# Reshaping a Nanobody Interface on an HPt Domain

The target is an HPt domain-containing protein from *Oceanococcus atlanticus*.

Target sequence: MAQFGEALPNKLAEIRKLHCAQANPADEALQAYYTAVHRLAGSAGSYGFRPVSEAARVLDRYLSDVIAGEKTYTPAQAEALLQDLAQSIDTRNTSPEG

Starting nanobody, the first reference, with both chains numbered sequentially: EVQLQASGGGLVQPGGSLRLSCAASGITVSTVVMSWYRQAPGKQREVVATINRYGEAYYQDSVEGRFTISRDMAKNTVYLQMNSLKPEDTAVYFCNAFDARSKTGEYWGQGTQVTVSS

Predicted complex (target, then binder):
């Protein structure tokens, strides 16, 4: 059952393509970004990949706050959280924490 | 209980420098994502600088090259060194911690006022 863990680099690559590099992203682009991150946070949690789920939830919460108008979108902040997620995938392999 | 105590604000002339400090207790700064936010009157809070759990620093475009985020692990403290300050940097500055390991996840310090005025 390592198939989910083996797919994580590809899921991250898909999320990187959705990353909004501009300060005022279109609502659709921001929503697509959020949706992909939200799905990863949930699926990683369901499969027991806690470090990945935790890092994805940080980015998920940030994007959710931006969509709700509670925070201003700053590409550097999204990148910081995305790189934290990327590192959790690189340093935490397919084994759930336990 | 997690507490973040921000300090170091003040009144400074354009071109001046300030160093903000965020002393953390109840969490270890290297285990969370630490950020500095600011809020000018009538505006939403915006992130200024972030240091992730791996020590990588990220900056909003308007401050890159002028501000430096860092942390002192022995003092469990995060800093924001602000150089070449401009009137548009005037705001209340807040430190923020995002701990993905906890259910609530996010903690805010009290604000510290930075005023850049001639």
């Amino acid at each position: 059952m390592a198939q989910f863990g083996e797919a994580l680099p590809n899921k991250l690559a898909e999320i990187r393509k959705l990353h909004c590099a501009q300060a005022n992203p279109a609502d659709e682009a921001l929503q697509a970004y959020y949706t992909a991150v939200h799905r990863l946070a949930g699926s990683a949690g369901s499969y027991g990949f806690r470090p990945v789920s935790e890092a994805a939830r940080v980015l998920d919460r940030y994007l959710s706050d931006v969509i709700a108008g509670e925070k201003t979108y700053t590409p550097a902040q999204a990148e910081a959280l995305l790189q934290d997620l990327a590192q959790s995938i690189d340093t935490r392999n397919t084994s759930p924490e336990g | 209980e997690v507490q973040l105590q921000a300090s170091g604000g003040g009144l400074v002339q354009p071109g001046g420098s300030l160093r903000l400090s965020c002393a953390a207790s109840g969490i270890t700064v290297s285990t969370v994502v630490m950020s500095w936010y600011r809020q000018a009157p009538g505006k939403q809070r915006e992130v200024v600088a972030t240091i992730n759990r791996y020590g990588e620093a990220y900056y909003q475009d308007s401050v890159e090259g002028r501000f430096t985020i860092s942390r002192d692990m022995a003092k469990n403290t995060v800093y924001l060194q602000m150089n070449s300050l401009k009137p548009e940097d005037t705001a209340v500055y807040f430190c923020n911690a995002f701990d993905a390991r906890s259910k609530t996840g996010e903690y805010w310090g009290q604000g510290t006022q930075v005023t850049v005025s001639s």

Every structure and every ranking here comes from computation; no binding has been measured.

## CDR1: facing Q77

The first design carries the mutation S35E. S35 sits in CDR1, where this small, polar side chain hydrogen-bonds to the target's Q77. Glutamate is longer and brings a negative charge.

By the model, this design is far less likely to bind than the reference, which stays as it was. The prediction no longer settles on a trustworthy arrangement of the two proteins, so there are no new contacts to interpret. A plausible reason is that the space filled by serine does not suit a larger, charged side chain.

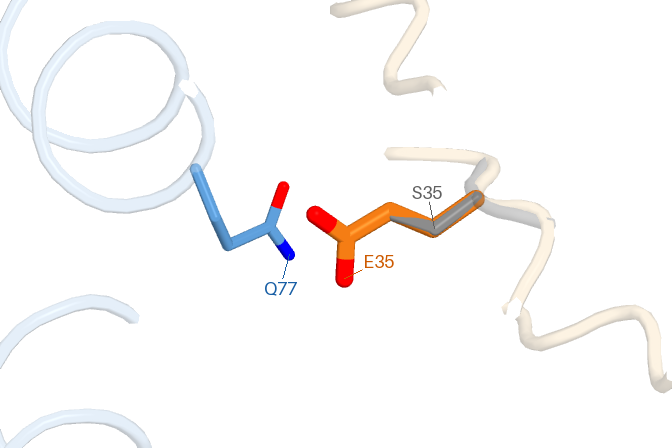
S35E near the target's Q77, with the old side chain in gray, the new one in orange and the target in blue. In every panel, a dashed line is a polar contact in that particular model; the text goes by what most predictions agree on, which may be fewer bonds.

## CDR2: facing D84

The next design combines three CDR2 mutations: R53M, Y58K and Y59D. In the reference, R53 forms a salt bridge with the target's D84, Y58 packs against E79, A80 and Q83, and Y59 makes only slight contact with A76. The mutations remove a positive charge at 53, replace an aromatic ring with a lysine at 58, and introduce an acid at 59.

Computed binding goes down sharply, and the reference is kept. Again the modelled pose is too uncertain to read contacts from. Losing the charge partner of D84 may contribute, but three mutations arrive together and this design cannot separate them.

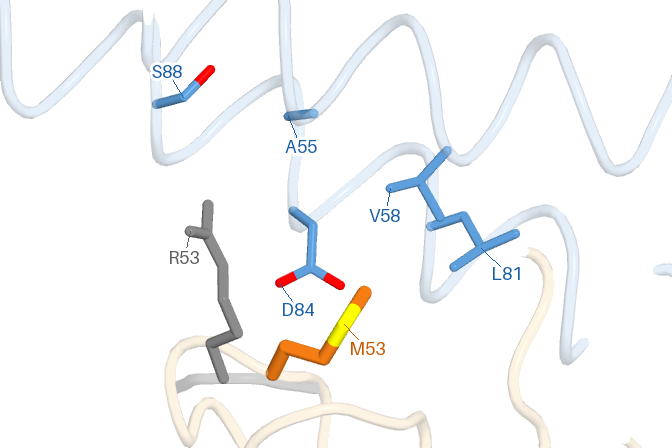
R53M, with the target's A55, V58, L81, D84 and S88.

R53L tests position 53 alone. The reference arginine still pairs with the target's D84, and leucine offers a greasy side chain of moderate size in its place.

The single mutation is predicted to be severely damaging, so the reference does not change. No dependable pose emerges here either. Because nothing else differs, the result can be assigned to position 53: in this starting arrangement, an uncharged, nonpolar side chain probably cannot replace arginine opposite an acid.

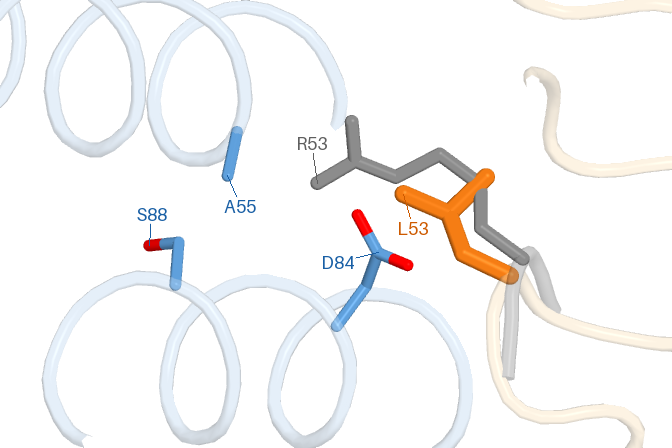
R53L, with the target's A55, D84 and S88.

Another combination follows: R53D and Y59F in CDR2, with R101Q in CDR3. R53 holds its salt bridge to D84, Y59 grazes A76, and R101 packs against the target's E54. Aspartate reverses the charge at 53, phenylalanine drops a hydroxyl at 59, and glutamine removes the charge at 101.

This design ranks far worse, and the reference stands. The model offers no reliable pose. Like charges at binder position 53 and the target's D84 would be expected to repel, though the share owed to each mutation remains unknown.

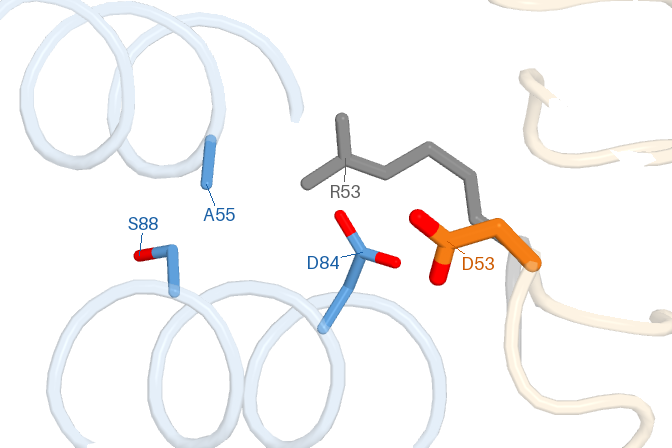
R53D, with the target's A55, D84 and S88.

## CDR3: beside R57

S102G changes one CDR3 residue. In the reference, S102 does little more than brush the target's R57. Glycine removes the side chain altogether.

Predicted affinity increases, and this design becomes the new reference. The backbone of G102 now hydrogen-bonds to R57, while R53, unchanged itself, gains a salt bridge with the target's E54. Glycine's greater backbone freedom may help the loop make the first of these contacts.

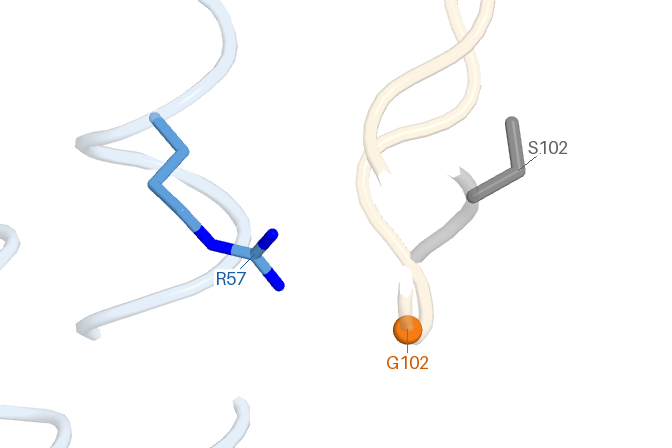
S102G beside the target's R57.

## CDR2: along D84 and Q87

The next mutation, N52T, lies in CDR2. N52 packs against the target's D84. Threonine is of similar size and still polar, but it exchanges the amide for a hydroxyl and a methyl group.

The design ranks better and is carried forward as the reference. T52 packs on D84 much as asparagine did, so its own contact does not explain the gain. The differences are nearby: the R53 side chain hydrogen-bonds to the backbone of the target's P51, and the binder's E56 hydrogen-bonds to Q83. These added polar contacts may account for the prediction.

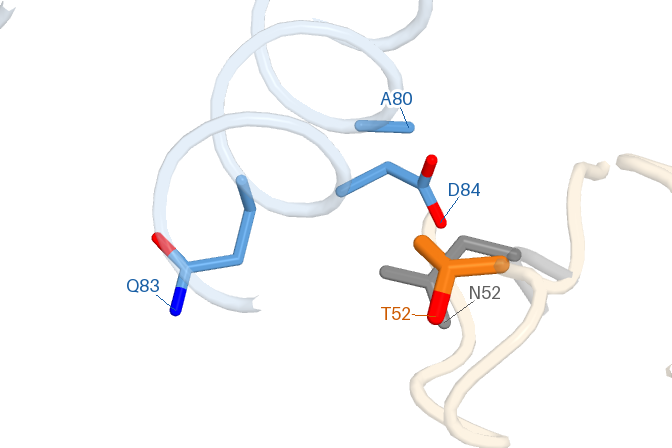
N52T, with the target's A80, Q83 and D84.

Y54I concerns a neighboring CDR2 residue. The tyrosine packs on the target's D84, Q87 and S88. Isoleucine is smaller and has no aromatic ring or hydroxyl.

Computed binding goes down, so N52T remains the latest mutation in the reference. I54 keeps only the packing on Q87. Contacts from its neighbors disappear too: T52 no longer packs on D84, and R53 loses both its hydrogen bond to the backbone of P51 and its salt bridge with E54. The smaller side chain probably covers too little of this surface.

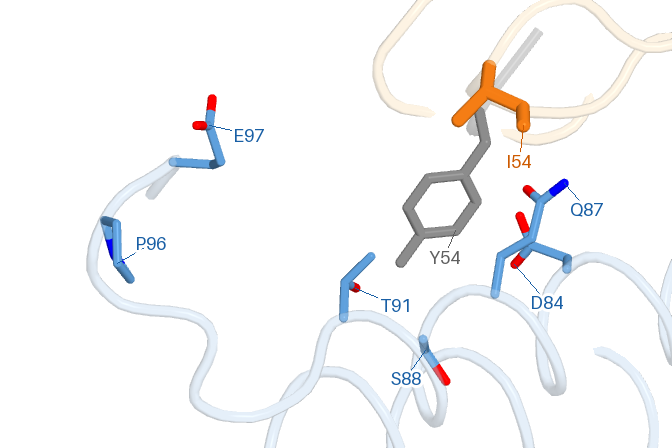
Y54I, with the target's D84, Q87, S88, T91, P96 and E97.

## CDR2 and CDR3: from Q83 to R61

Two loops change at once in the next design, through E56N and Y58S in CDR2 and F98W in CDR3. E56 hydrogen-bonds to the target's Q83 and Q87 and packs on Q83. Y58 packs on E79, A80 and Q83, while F98 packs on V58 and R61. The mutations remove a negative charge, shrink an aromatic residue to a small polar one, and enlarge another aromatic residue.

The combination is predicted to be advantageous and becomes the reference. The whole pose shifts. N56 packs on Q83 and hydrogen-bonds to D84 and Q87, S58 packs on A76, and W98 reaches Y62 and K71 as well as V58 and R61. T52 and the backbone of Y54 each gain a hydrogen bond to D84, and A100 packs on V58. In exchange, V33 loses L81, Q44 loses its hydrogen bond to T72, and T50 loses its packing on Q77. Tryptophan's larger aromatic surface may help, but this design alone cannot divide the credit.

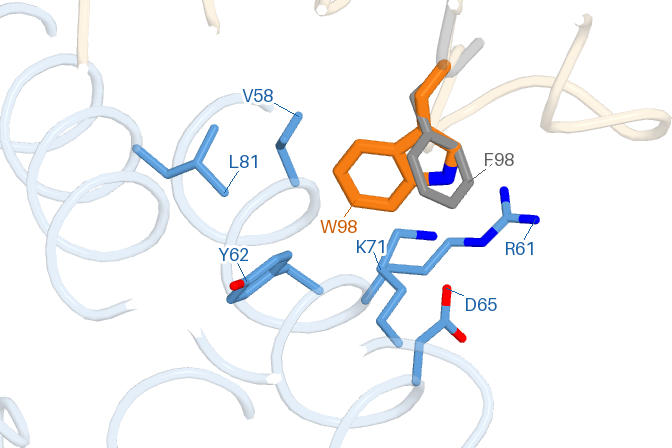
F98W, with the target's V58, R61, Y62, D65, K71 and L81.

R53T returns to position 53 in this shifted pose. Here R53 packs on the target's V58, and its backbone, rather than its side chain, hydrogen-bonds to D84. Threonine is shorter and uncharged.

The mutation is predicted to be tolerated, ranking about level with the reference, which is retained. T53 hydrogen-bonds to D84 through its side chain. That polar contact may offset the loss of packing on V58, and the arginine's charge no longer appears essential in this pose.

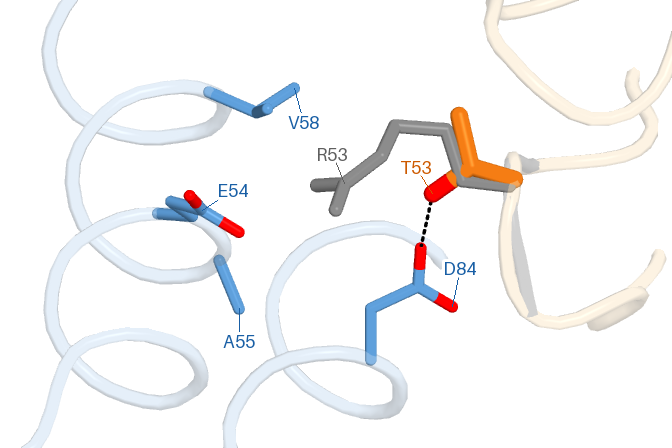
R53T, with the target's E54, A55, V58 and D84.

W98F tests the CDR3 aromatic residue alone. In the reference, W98 packs on the target's V58, R61, Y62 and K71. Phenylalanine remains aromatic but is smaller.

Predicted affinity falls by a large margin, leaving the reference in place. F98 still packs on V58 and R61 but loses Y62 and K71. Two contacts appear elsewhere, with Y54 packing on P96 and the backbone of A100 hydrogen-bonding to R57, yet they do not compensate. The likely reason is the smaller aromatic surface.

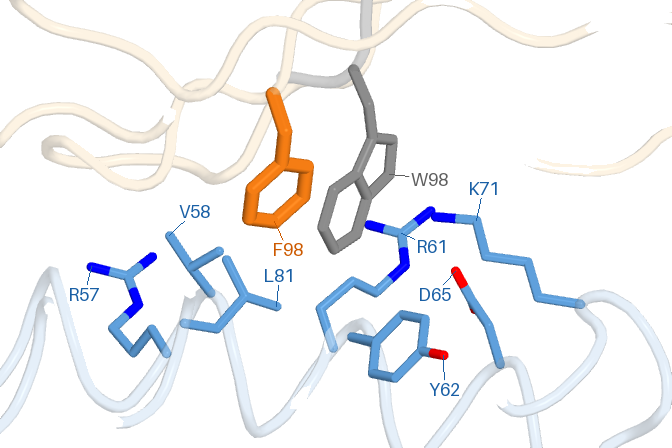
W98F, with the target's R57, V58, R61, Y62, D65, K71 and L81.

The following design joins W98F to two CDR2 mutations, R53S and S58Y. R53 contributes packing on V58 and a backbone hydrogen bond to D84, S58 packs on A76, and W98 spans V58, R61, Y62 and K71.

By the model, the trio is much less likely to bind than the reference, and it is not adopted. The pose shifts. S53 hydrogen-bonds to D84, Y58 packs on T74, A76 and Q77, and F98 keeps only V58 and R61. A100 gives up its packing on V58 and R61 for packing on E54 and a backbone hydrogen bond to R57, while V33 packs on V58. Since W98F alone also ranks far worse, the smaller aromatic residue could explain much of the drop; the effects of R53S and S58Y stay unresolved.

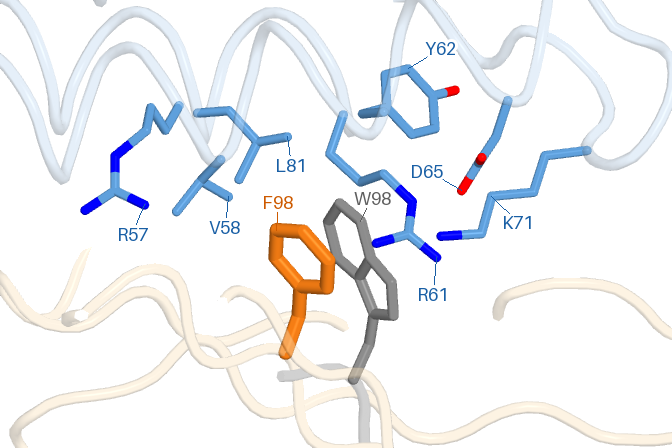
W98F, made together with R53S and S58Y, with the target's R57, V58, R61, Y62, D65, K71 and L81.

Next come Y54A and Y59W in CDR2 with A100G in CDR3. Y54 packs on D84, Q87 and S88 and makes a backbone hydrogen bond to D84. Y59 touches A76 only lightly. A100 packs on V58 and R61, with a backbone hydrogen bond to R61.

This design ranks worse, so the reference holds. A54 retains the backbone bond and packing on D84 but loses Q87 and S88. G100 keeps its backbone bond without the packing, and W59 adds nothing notable. S35 gains a hydrogen bond to Q77, whereas R53 loses its backbone bond to D84. Trimming the side chains at 54 and 100 probably costs packing, though their separate effects are not known.

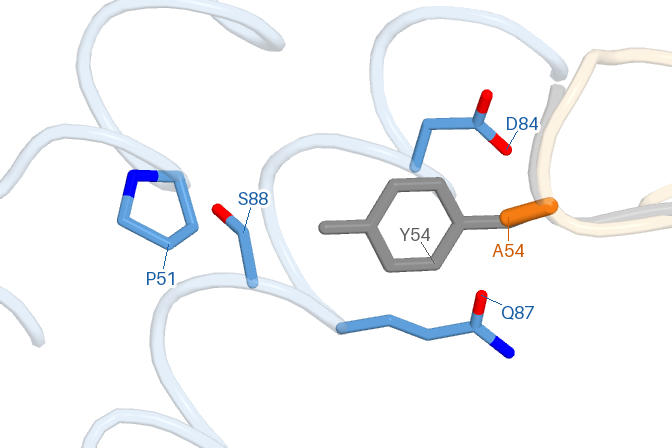
Y54A, with the target's P51, D84, Q87 and S88.

## CDR3: around V58 and R61

W98Y places a different aromatic residue in CDR3. The reference tryptophan packs on the target's V58, R61, Y62 and K71; tyrosine is smaller and carries a hydroxyl.

The mutation is predicted to be strongly damaging and is set aside. Y98 packs on V58 and R61 but not on Y62 or K71. A100 also loses its packing on R61, although its backbone gains a hydrogen bond to R57. As with phenylalanine, being aromatic does not seem to be enough without tryptophan's size.

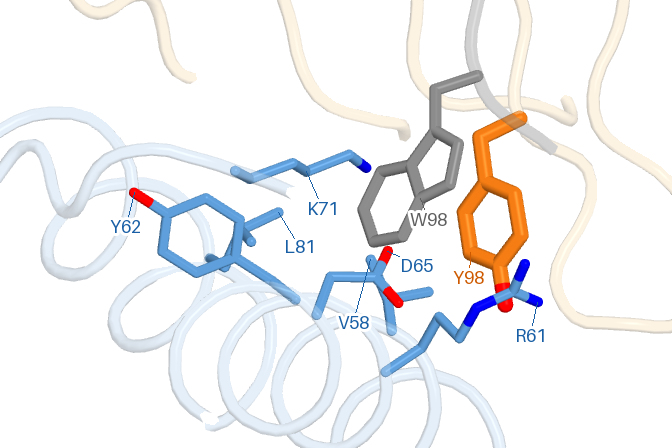
W98Y, with the target's V58, R61, Y62, D65, K71 and L81.

G102Q revisits the CDR3 glycine. In the present pose, G102 makes only marginal contact with the target's R61. Glutamine adds a long polar side chain.

Computed binding is essentially unchanged, and the reference is kept. Q102 likewise makes only marginal contact with R61. The side chain probably matters little because it gains no substantial partner on the target.

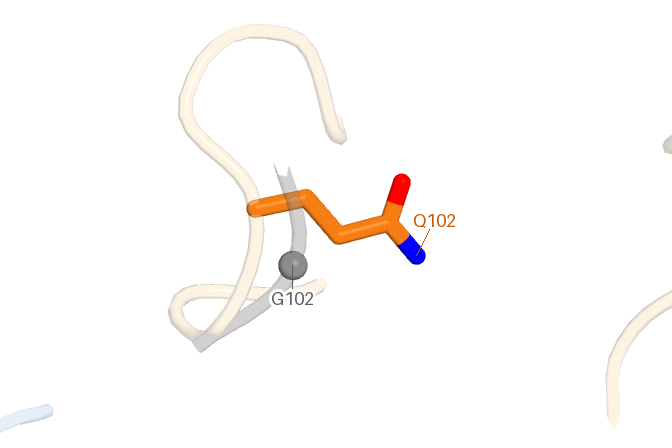
G102Q, where no target residue is close enough to be drawn.

D99Y exchanges an acid for a large aromatic residue. D99 has no steady contact with the target in the reference.

The design ranks about the same, so no mutation is carried forward. The Y99 backbone hydrogen-bonds to R61, W98 also packs on L81, A100 packs on R57 instead of R61, and K103 forms a salt bridge with E70. Despite these added contacts, the prediction barely moves, and the contacts alone do not explain why.

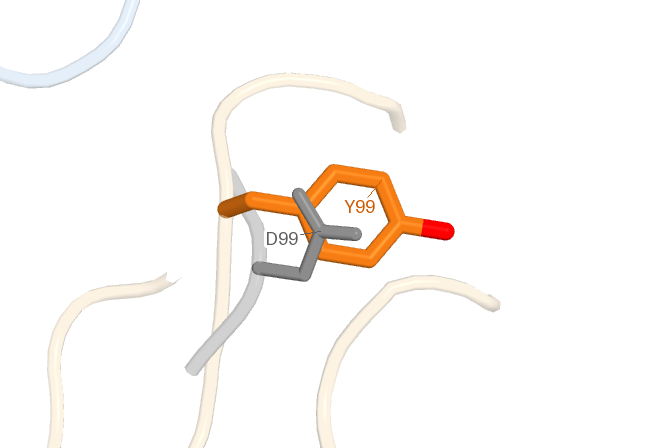
D99Y, where no target residue is close enough to be drawn.

## CDR2: beside A76

S58G removes a small CDR2 side chain. S58 packs on the target's A76.

By the model, the mutation is neutral, and the reference remains. G58 makes only faint contact with A76 and A80. Serine's packing here is probably too modest for its loss to matter much.

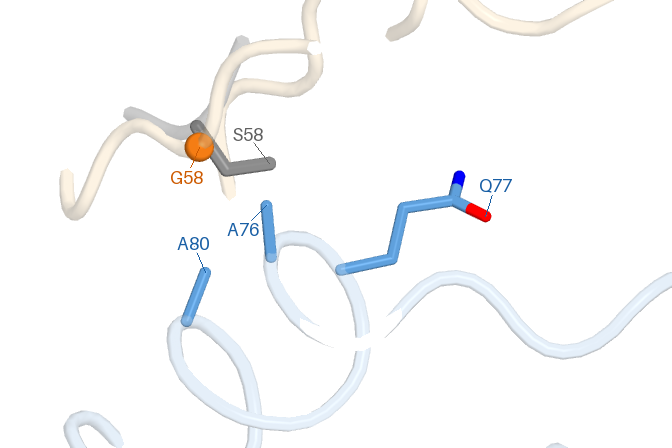
S58G, with the target's A76, Q77 and A80.

## CDR3: the contact with R61

W98E replaces the tryptophan with an acid. W98 packs on V58, R61, Y62 and K71, and two of those target residues, R61 and K71, are basic.

Predicted affinity decreases greatly, and the reference is unchanged. E98 does form a salt bridge with R61 and packs on V58 and R61, but contact with Y62 and K71 is gone. V33 gains packing on L81, while A100 exchanges its packing on V58 and R61 for packing on E54 and a backbone hydrogen bond to R57. One favorable charge pair apparently does not replace the broad aromatic surface.

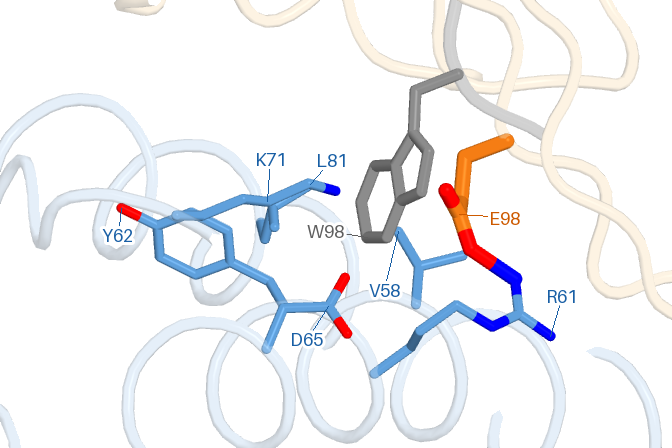
W98E, with the target's V58, R61, Y62, D65, K71 and L81.

## The complete interface

The best-ranked design combines S102G, N52T, E56N, Y58S and F98W, and its computed binding is far better than that of the starting nanobody.

Final nanobody sequence: EVQLQASGGGLVQPGGSLRLSCAASGITVSTVVMSWYRQAPGKQREVVATITRYGNASYQDSVEGRFTISRDMAKNTVYLQMNSLKPEDTAVYFCNAWDARGKTGEYWGQGTQVTVSS

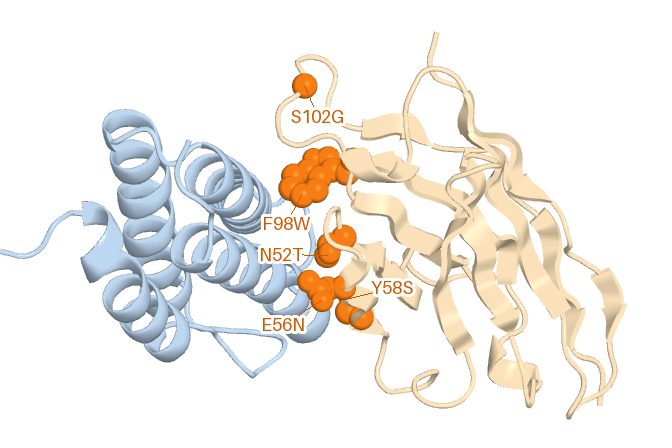
The whole final complex, with the target in pale blue, the nanobody in pale orange and the side chains that differ from the start as orange spheres.

## What this target wants from a binder

The predictions favor a large aromatic anchor in CDR3. W98 covers the target's V58, R61, Y62 and K71, and phenylalanine, tyrosine and glutamate each rank far worse when they replace it alone. Neither a smaller ring nor a salt bridge to R61 is a good substitute.

In CDR2, the predictions favor residues that engage D84 and Q87. Tyrosine suits position 54: isoleucine alone ranks worse, as does alanine, though only in combination. Threonine is preferred to asparagine at 52. N56 hydrogen-bonds to D84 and Q87, but its own benefit was never isolated.

Position 53 depends on the pose. Arginine matters in the starting arrangement, where leucine alone is predicted to be very damaging; after the shift, threonine is tolerated. An acid facing D84 looks unwise, although aspartate was tried only alongside other mutations.

At position 35, the small, polar serine is preferred to glutamate. Positions 58, 99 and 102 are more permissive in the final pose: glycine at 58, tyrosine at 99 and glutamine at 102 all leave the ranking about level. The advice from these predictions is to protect the tryptophan and the aromatic contact near Q87 first, and to explore variation at the permissive positions.